A glutamate on a surface strand is the landmark of this site on 50S ribosomal protein L19 from the Patescibacteria group: an acidic side chain amid many lysines and arginines. The binder is a nanobody. Every structure and every shift in binding described here is a computational prediction, not an experimental observation.

Target sequence: MANQVDVAGKKISIGDIVTINQKITEKDHEREQTFEGRVIAIKGSENSRTFTVRKVGAMNIGVERIFPANLPTITKIEVKKSIPVRRAKLYYLRKQI

Starting nanobody: EVQLVESGGGLVQPGGSLRLSCAASGFDFDDFLMSWVRQAPGKGLEWVAVISWLGKDKDYVDSVKGRFTISRDNAKKSLYLQMNSLRAEDTAVYYCARADDFGYRDPDALDVRGQGTLVTVSS

Folding the sequences together gives this model.
Amino acid sequence: MANQVDVAGKKISIGDIVTINQKITEKDHEREQTFEGRVIAIKGSENSRTFTVRKVGAMNIGVERIFPANLPTITKIEVKKSIPVRRAKLYYLRKQI
Amino acid sequence: EVQLVESGGGLVQPGGSLRLSCAASGFDFDDFLMSWVRQAPGKGLEWVAVISWLGKDKDYVDSVKGRFTISRDNAKKSLYLQMNSLRAEDTAVYYCARADDFGYRDPDALDVRGQGTLVTVSS
Repeated sequence: MANQVDVAGKKISIGDIVTINQKITEKDHEREQTFEGRVIAIKGSENSRTFTVRKVGAMNIGVERIFPANLPTITKIEVKKSIPVRRAKLYYLRKQI
Repeated sequence: EVQLVESGGGLVQPGGSLRLSCAASGFDFDDFLMSWVRQAPGKGLEWVAVISWLGKDKDYVDSVKGRFTISRDNAKKSLYLQMNSLRAEDTAVYYCARADDFGYRDPDALDVRGQGTLVTVSS
């Protein structure tokens, strides 16, 4: 199924909220970077799968990152199964009462 | 049914502080970005702040940066706004709202359900 991929021992689906810990090598030490967001795309063939995660944070600018599914620097991924929220229609329908 | 109930407003002097709360029910709170919006007397809705699903990322309208802090407690299904260094221009009815991933800054796209809570900043 093109909607799922294995990452760091976990199944990731489009729509999931994830927290990704990635090891970053700097000149004098290693540190971990954390990235929270929603999985918005899974692309590529089985051997070259990537997944795209979008975070909220910068005003008026979405931040999207593309990760190879087998990226060895991903040390941990936490997954919350979720479905993206529909835009705005609930507010509009409520106001029409 | 989906409910959002705001509380914690009141009358406060300039430079004062208030903490607003929003109790959510009838939906999976953790699935939503959550926002605060406000409406000053005689004005339209203004987006104030947003918080990510797990609370790790936050964003604010420039006029409140450094003074307001949005937070959430997913176990209690609650959203909060800590307001410090309040100014007369912060006088408004404050609403909590559910947001989607792409329209969280557009107040007309936010899902406002409650009656709001009035914050009055006056000498």

Numbering runs sequentially along each chain, not by an antibody scheme. At the start, the nanobody's CDR2 loop gathers around that glutamate, target Glu36, while CDR1 meets target Lys80 and Val85, and CDR3 meets target Arg38, Arg54 and Val56. Each mutant is made from, and compared with, the best nanobody so far, called the baseline.

## Mutant 1: D30E and A99L

Binder Asp30 in CDR1 rests against target Lys80, while binder Ala99 in CDR3 has no lasting contact. The mutant is predicted to bind worse and is dropped. The model cannot place it reliably, so contacts do not reveal which change is responsible.

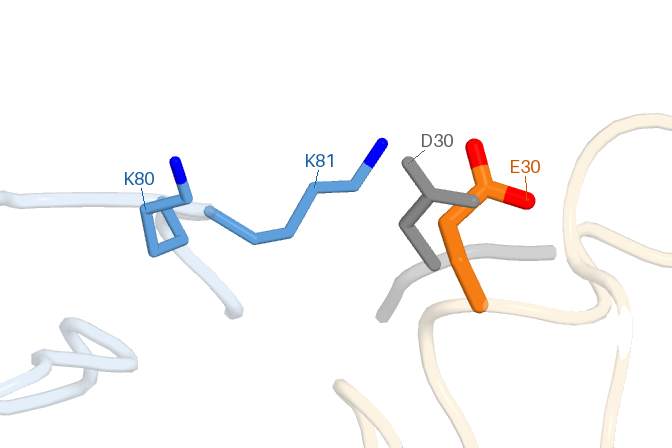
D30E beside target Lys80 and Lys81, with the old side chain gray, the new one orange and target residues blue. In every panel, a dashed line is a polar contact in that particular model; only those that persist from model to model count as bonds in the text.

## Mutant 2: F32Y and K56R

Binder Phe32 in CDR1 lies against target Val85. Binder Lys56 in CDR2 touches target Glu36 and makes a backbone hydrogen bond to it. The modelled interface improves, and both changes enter the baseline. The new residues keep those contacts and Arg56 also reaches target Thr34, though binder Asp57 leaves target Val56. Arginine's broad tip may cover the strand better, but the tyrosine could also contribute.

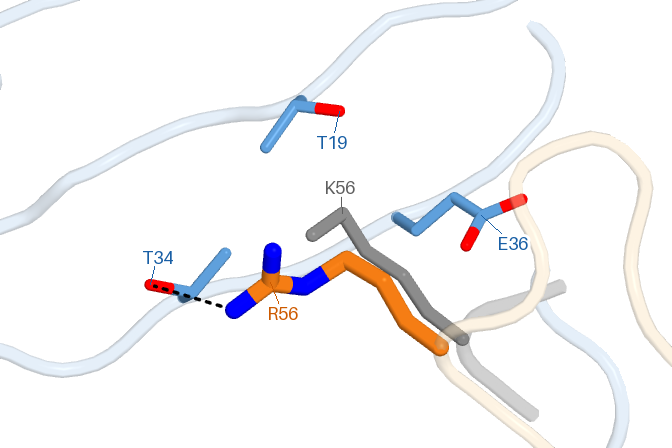
K56R with target Thr19, Thr34 and Glu36.

## Mutant 3: Y32R and G55A

Binder Tyr32 sits on target Val85, and binder Gly55 in CDR2 grazes target Glu36. Predicted binding is essentially unchanged, so the baseline stays. Ala55 adds no contact, Arg32 lies near the like-charged target Arg86, and binder Asp31 loses a hydrogen bond to target Ser82. These apparent drawbacks seem minor or offset.

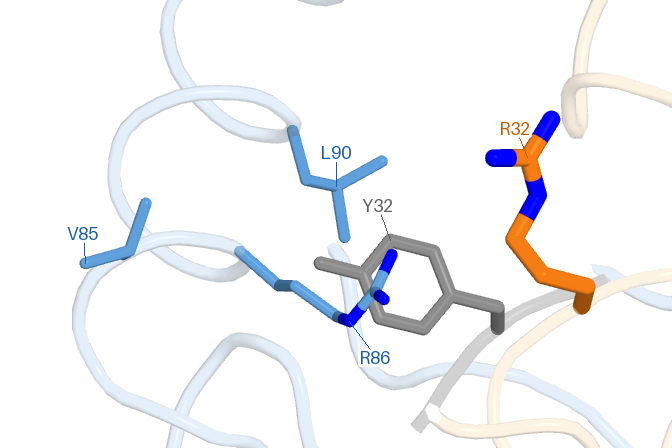
Y32R with target Val85, Arg86 and Leu90.

## Mutant 4: D30Y and Y32I

Binder Asp30 and Tyr32 touch target Lys80 and Val85, respectively. The modelled interface deteriorates sharply, and neither change is kept. No dependable binding arrangement emerges. Losing an acid beside a lysine, or trading a flat ring for a branched side chain, could unsettle CDR1.

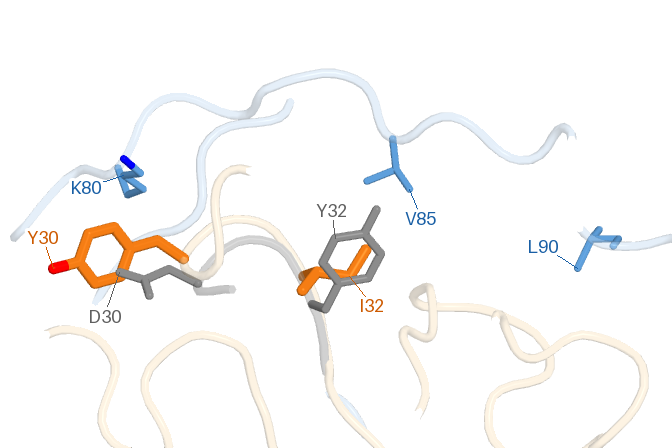
D30Y and Y32I with target Lys80, Val85 and Leu90.

## Mutant 5: D30L and D100N

Binder Asp30 contacts target Lys80, and binder Asp100 in CDR3 lies against target Val85 and Arg86. This mutant is predicted to bind better and becomes the baseline.

The nanobody shifts, leaving Leu30 against target Lys81 and Asn100 just brushing target Gln96. Binder Asp28 and Asp31 gain salt bridges to target Lys81 and Arg87, respectively, although Asp31 gives up its bond to target Ser82. Binder Ser52 now meets target Val56. Better charge pairing in the new position may explain the gain, which cannot be assigned to either change alone.

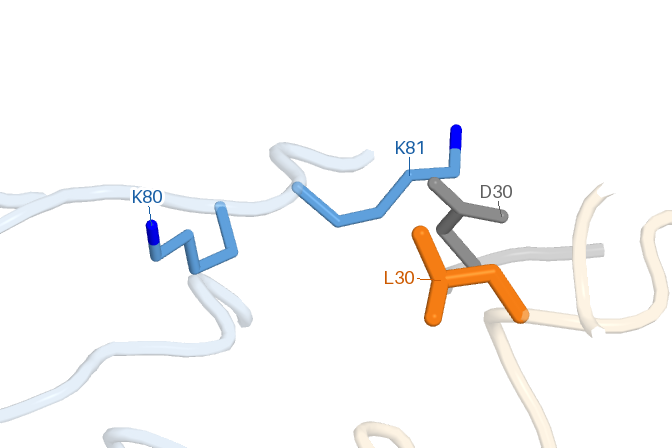
D30L with target Lys80 and Lys81.

## Mutant 6: D31F and D101Y

Binder Asp31 forms salt bridges with target Arg38 and Arg87. Binder Asp101 in CDR3 also pairs with Arg38 and makes backbone hydrogen bonds to target Arg54 and Gln96. With aromatics in their place, the nanobody is predicted to bind far worse, and the baseline stands. Its placement becomes uncertain, plausibly because neither ring can balance the arginines' charge.

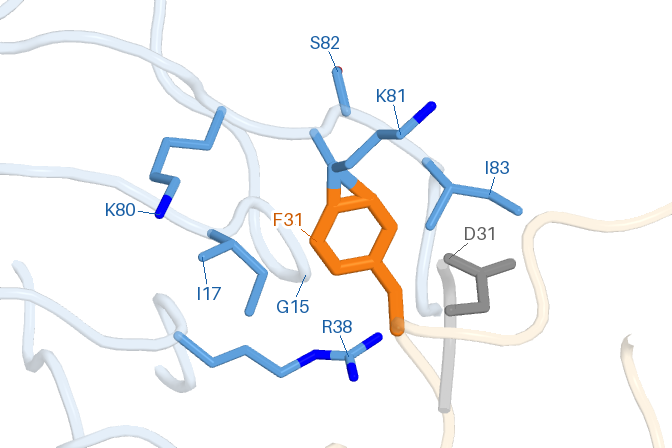
D31F with target residues including Ile17, Arg38, Lys80 and Lys81.

## Mutant 7: L30F and D59R

Binder Leu30 leans on target Lys81, while binder Asp59 in CDR2 skims the target loop from Val56 to Met59. The modelled interface deteriorates greatly, and the pair is discarded. There is no trustworthy structure to inspect, but turning an acid into a base may be costly against so positive a target.

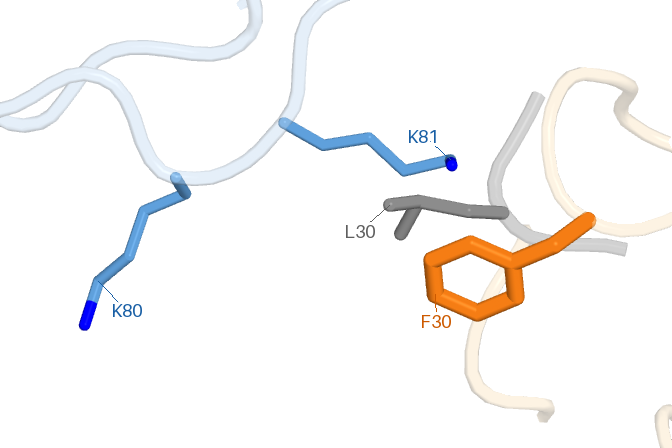
L30F with target Lys80 and Lys81.

## Mutant 8: Y32H and D59K

Binder Tyr32 now lightly touches target Arg87, Gln96 and Ile97, and binder Asp59 skims the same target loop as before. The mutant is predicted to bind far worse and is set aside. It too lacks a reliable placement. A second charge reversal at position 59 strengthens the electrostatic suspicion, although both come with another change.

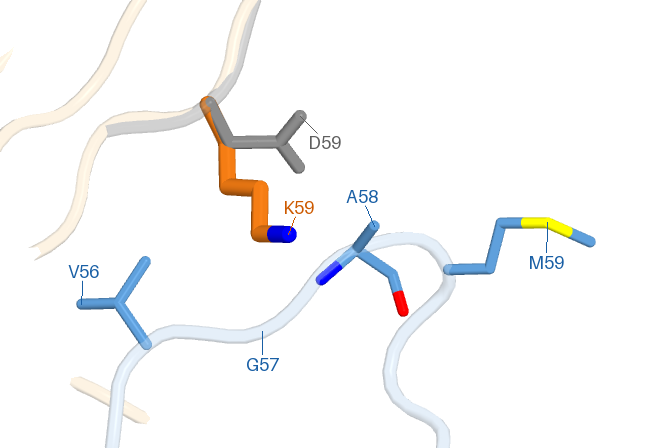
D59K, laid onto the baseline's pose, with target Val56, Gly57, Ala58 and Met59.

## Mutant 9: R56G

Binder Arg56 lies across target Thr34 and Glu36, with a backbone hydrogen bond to the latter. The modelled interface deteriorates, so arginine stays. Gly56 keeps the hydrogen bond but loses the packing. Because this change comes alone, it suggests that the side chain itself is useful, although glycine's flexibility could add to the cost.

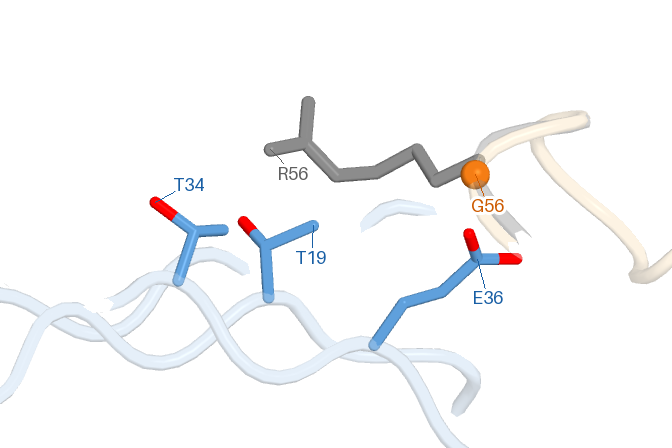
R56G with target Thr19, Thr34 and Glu36.

## Mutant 10: W53P

Binder Trp53 in CDR2 covers target Ile17, Glu36, Gly37 and Arg38, and makes a backbone hydrogen bond to Glu36. The proline mutant is predicted to bind far worse and is not kept. The model finds no convincing fit. A target glycine leaves room for a broad ring to approach the strand, and proline probably cannot fill that space. It also lacks a backbone NH and may distort the loop.

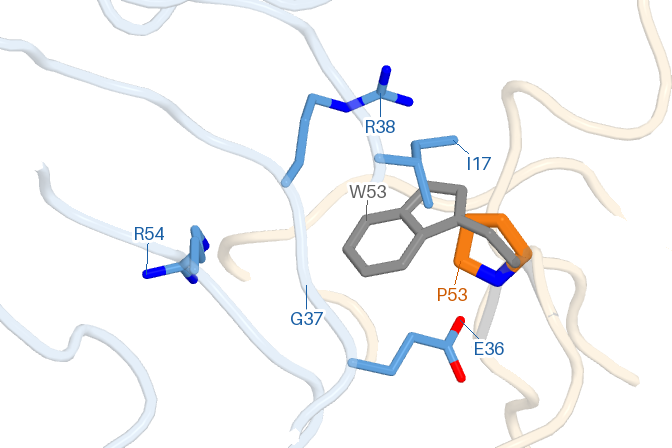
W53P, laid onto the baseline's pose, with target Ile17, Glu36, Gly37, Arg38 and Arg54.

## Mutant 11: Y32F and N100D

Both changes restore starting residues. Binder Tyr32 grazes target Arg87, Gln96 and Ile97, and binder Asn100 grazes Gln96. The modelled interface deteriorates, and the baseline holds.

The nanobody moves, returning Phe32 to target Val85. Asp100 meets target Arg86, Arg87 and Leu90 and bonds to the Arg87 backbone. However, binder Asp31 loses its salt bridge to target Arg38, and binder Trp53 and Phe102 lose packing against target Glu36 and Tyr91, respectively. The local gains seem to cost more valuable contacts elsewhere.

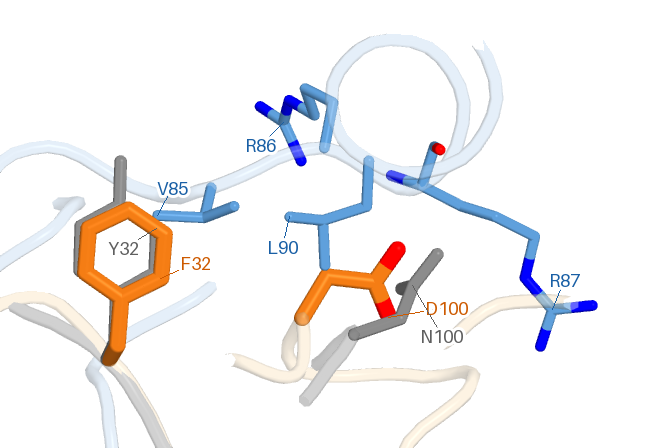
N100D and Y32F, with the old binder laid onto the new pose, beside target Val85, Arg86, Arg87 and Leu90.

## Mutant 12: G103D

Binder Gly103 in CDR3 makes no consistent contact with the target. The mutant is predicted to bind better, and Asp103 joins the baseline. It makes no consistent contact either, though binder Asp28 gains packing against target Lys81. Direct contacts do not explain this result well. The added negative charge may attract the basic target, or replacing glycine may steady the loop.

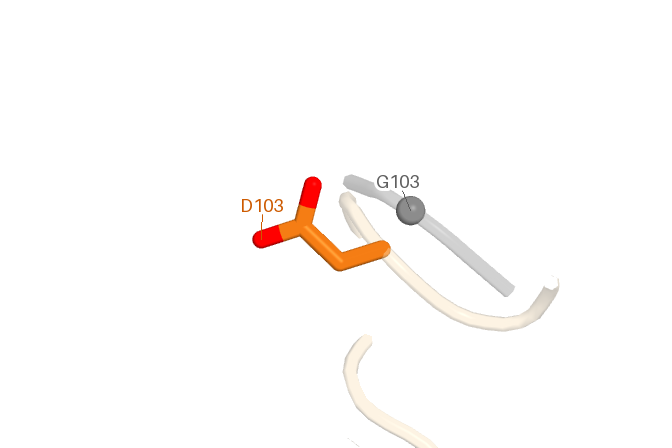
G103D, with no target residue near enough to draw.

## Mutant 13: L30R and R56I

Binder Leu30 touches target Lys81, and binder Arg56 spans target Thr34 and Glu36. The modelled interface deteriorates severely, and both changes are dropped. Arg30 lies against target Lys80, while Ile56 holds Glu36 but misses Thr34. Binder Asp28 loses its packing, and binder Tyr32 and Asp101 lose hydrogen bonds to target Ile97 and Gln96, respectively. Positive charge beside lysines and shorter reach at position 56 may both contribute.

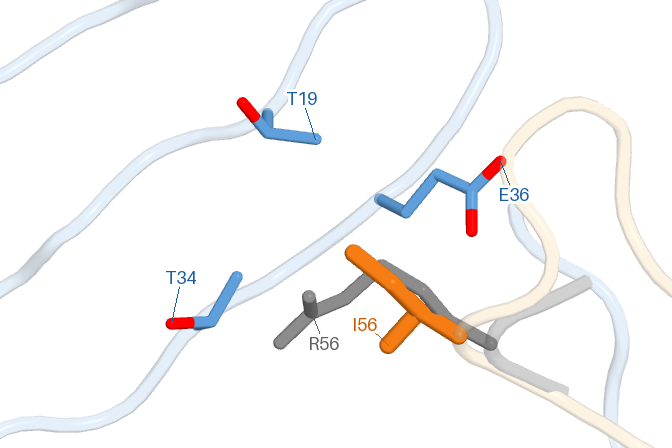
R56I with target Thr19, Thr34 and Glu36.

## Mutant 14: R56K and D101S

Binder Arg56 contacts target Thr34 and Glu36, while binder Asp101 pairs with target Arg38 and bonds to target Arg54 and Gln96. Predicted to bind far worse, this mutant is discarded. It has no well-defined position on the target. Since the starting design docks with Lys56, suspicion falls mainly on losing the Asp101 salt bridge, though that change is not isolated.

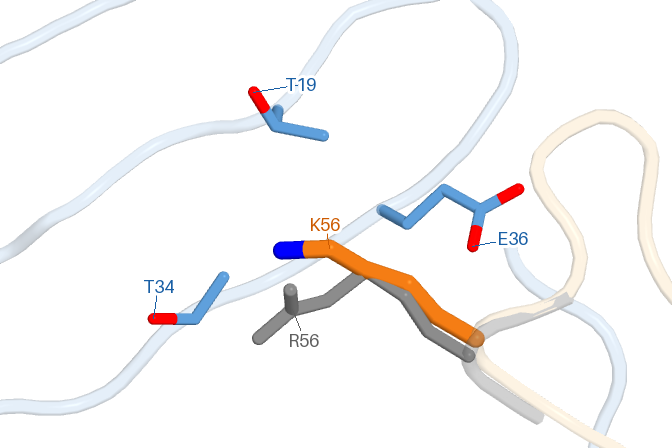
R56K with target Thr19, Thr34 and Glu36.

## Mutant 15: D28Q and D101V

Binder Asp28 in CDR1 forms a salt bridge with target Lys81, as binder Asp101 does with target Arg38. The modelled interface deteriorates steeply, leaving the baseline in place. New contacts cannot be read with confidence. Each change removes a charge pair, so either or both could account for the loss.

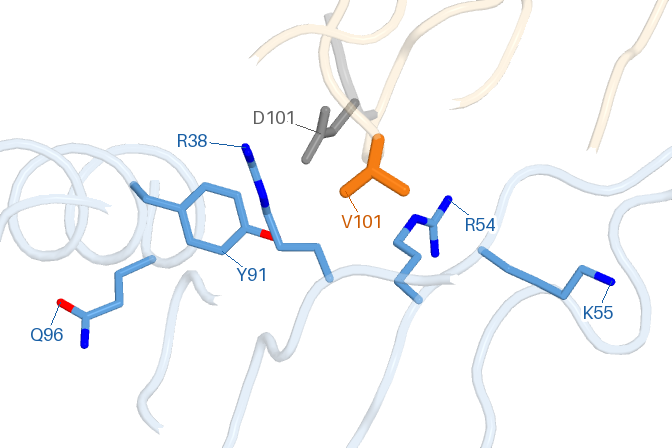
D101V with target Arg38, Arg54, Lys55, Tyr91 and Gln96.

## Mutant 16: R56H and Y104V

Binder Arg56 covers target Thr34 and Glu36. Binder Tyr104 in CDR3 rests on target Val56 and hydrogen-bonds to the backbone of target Gly57. The mutant is predicted to bind far worse and is set aside. His56 retains only Glu36, and Val104 only Val56. The nanobody also shifts, and CDR1 loses contacts with target Lys81, Arg87 and Ile97. Both replacements are probably too short to span their old partners.

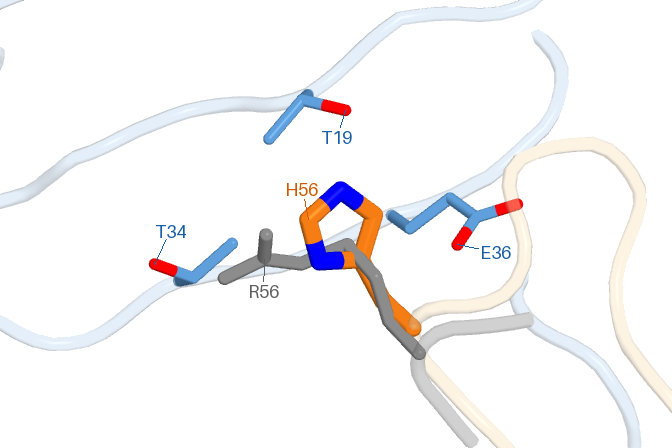
R56H with target Thr19, Thr34 and Glu36.

## Mutant 17: D57Y

Binder Asp57 in CDR2 pairs with target Lys55 and touches target Val56 in this baseline, but also sits near the like-charged target Glu36. With tyrosine there, the modelled interface deteriorates greatly, so aspartate remains. No credible complex emerges. Any relief from repulsion is apparently outweighed by the lost salt bridge or the ring's bulk.

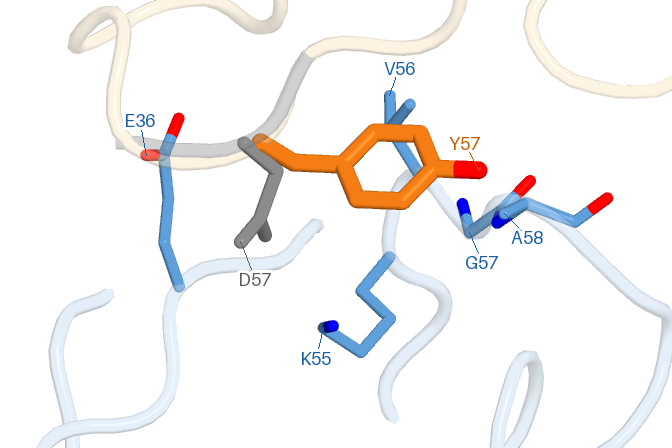
D57Y, laid onto the baseline's pose, with target Glu36, Lys55, Val56, Gly57 and Ala58.

## Mutant 18: F102Q

Binder Phe102 in CDR3 nestles among target Ile40, Arg54, Tyr91 and Arg94. The mutant is predicted to bind far worse, and phenylalanine stays. The model cannot settle on a placement. An isoleucine, a tyrosine and arginine side chains offer good surfaces for a flat, nonpolar ring, and flexible, polar glutamine probably fills that pocket poorly.

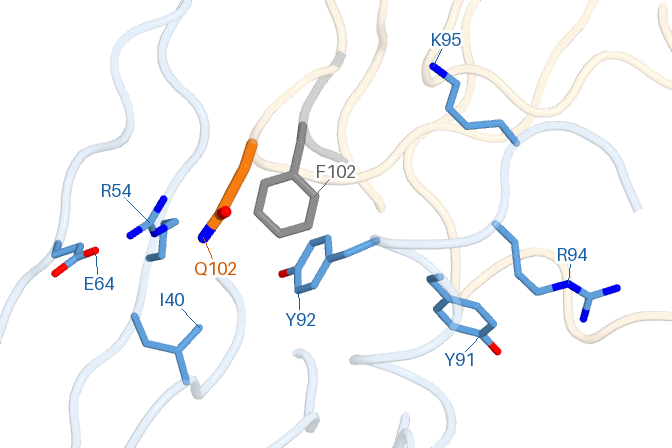
F102Q with target residues including Ile40, Arg54, Tyr91 and Arg94.

## Mutant 19: D31I and Y32F

Binder Asp31 bridges target Arg38 and Arg87, and binder Tyr32 hydrogen-bonds to the backbone of target Ile97. The modelled interface deteriorates sharply, and neither change is kept. The resulting structure is too uncertain to interpret, but removing the carboxylate and hydroxyl behind those interactions is a plausible cause.

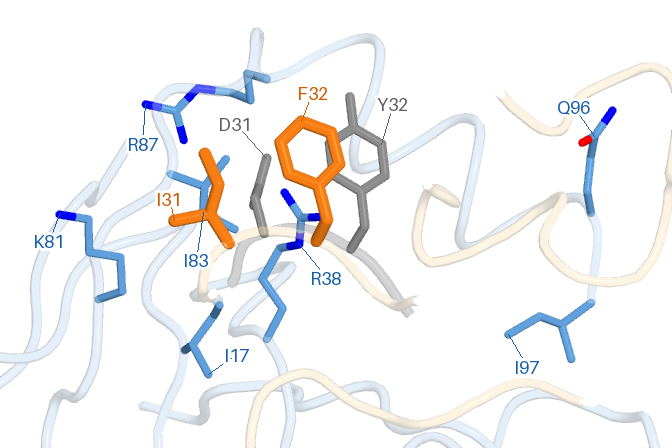
D31I and Y32F with target residues including Arg38, Arg87, Gln96 and Ile97.

## The final design

The best design is mutant 12, which carries D30L, F32Y, K56R, D100N and G103D. It is predicted to bind far better than the starting nanobody, with moderate confidence in the modelled interface.

Final sequence: EVQLVESGGGLVQPGGSLRLSCAASGFDFLDYLMSWVRQAPGKGLEWVAVISWLGRDKDYVDSVKGRFTISRDNAKKSLYLQMNSLRAEDTAVYYCARANDFDYRDPDALDVRGQGTLVTVSS

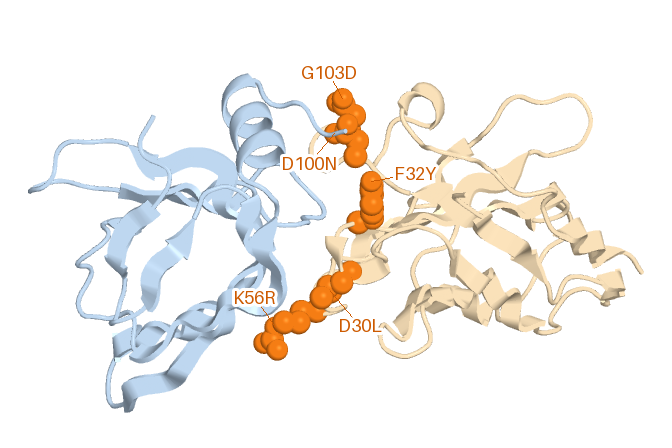
The whole final complex, with the target pale blue, the binder pale orange and side chains that differ from the start as orange spheres.

## What this target wants

The predictions favor a binder that meets this basic surface with acids. Binder Asp31 and Asp101 converge on target Arg38, with Asp31 also reaching target Arg87. Binder Asp28 pairs with target Lys81, and binder Asp57 with target Lys55. Of these, only Asp57 is tested alone. An additional aspartate at binder position 103 is favored even without direct contact.

They also favor aromatic anchors: binder Trp53 over the strand around target Gly37, and binder Phe102 in the pocket beside target Ile40 and Tyr91. CDR2 holds target Glu36 largely through backbone hydrogen bonds, and a long arginine at binder position 56 extends the contact to target Thr34. Support for the binder's Leu30, neutral Asn100 and hydrogen-bonding Tyr32 and Tyr104 is less direct, since it comes from paired changes.

The predictions argue against removing salt-bridging acids, replacing the aromatic anchors with small or polar residues, or shortening binder residue 56. More tentatively, they disfavor positive charge at binder positions 30 and 59, and aromatic rings at 30. Any new contact has to be weighed against what it displaces across the rest of the interface.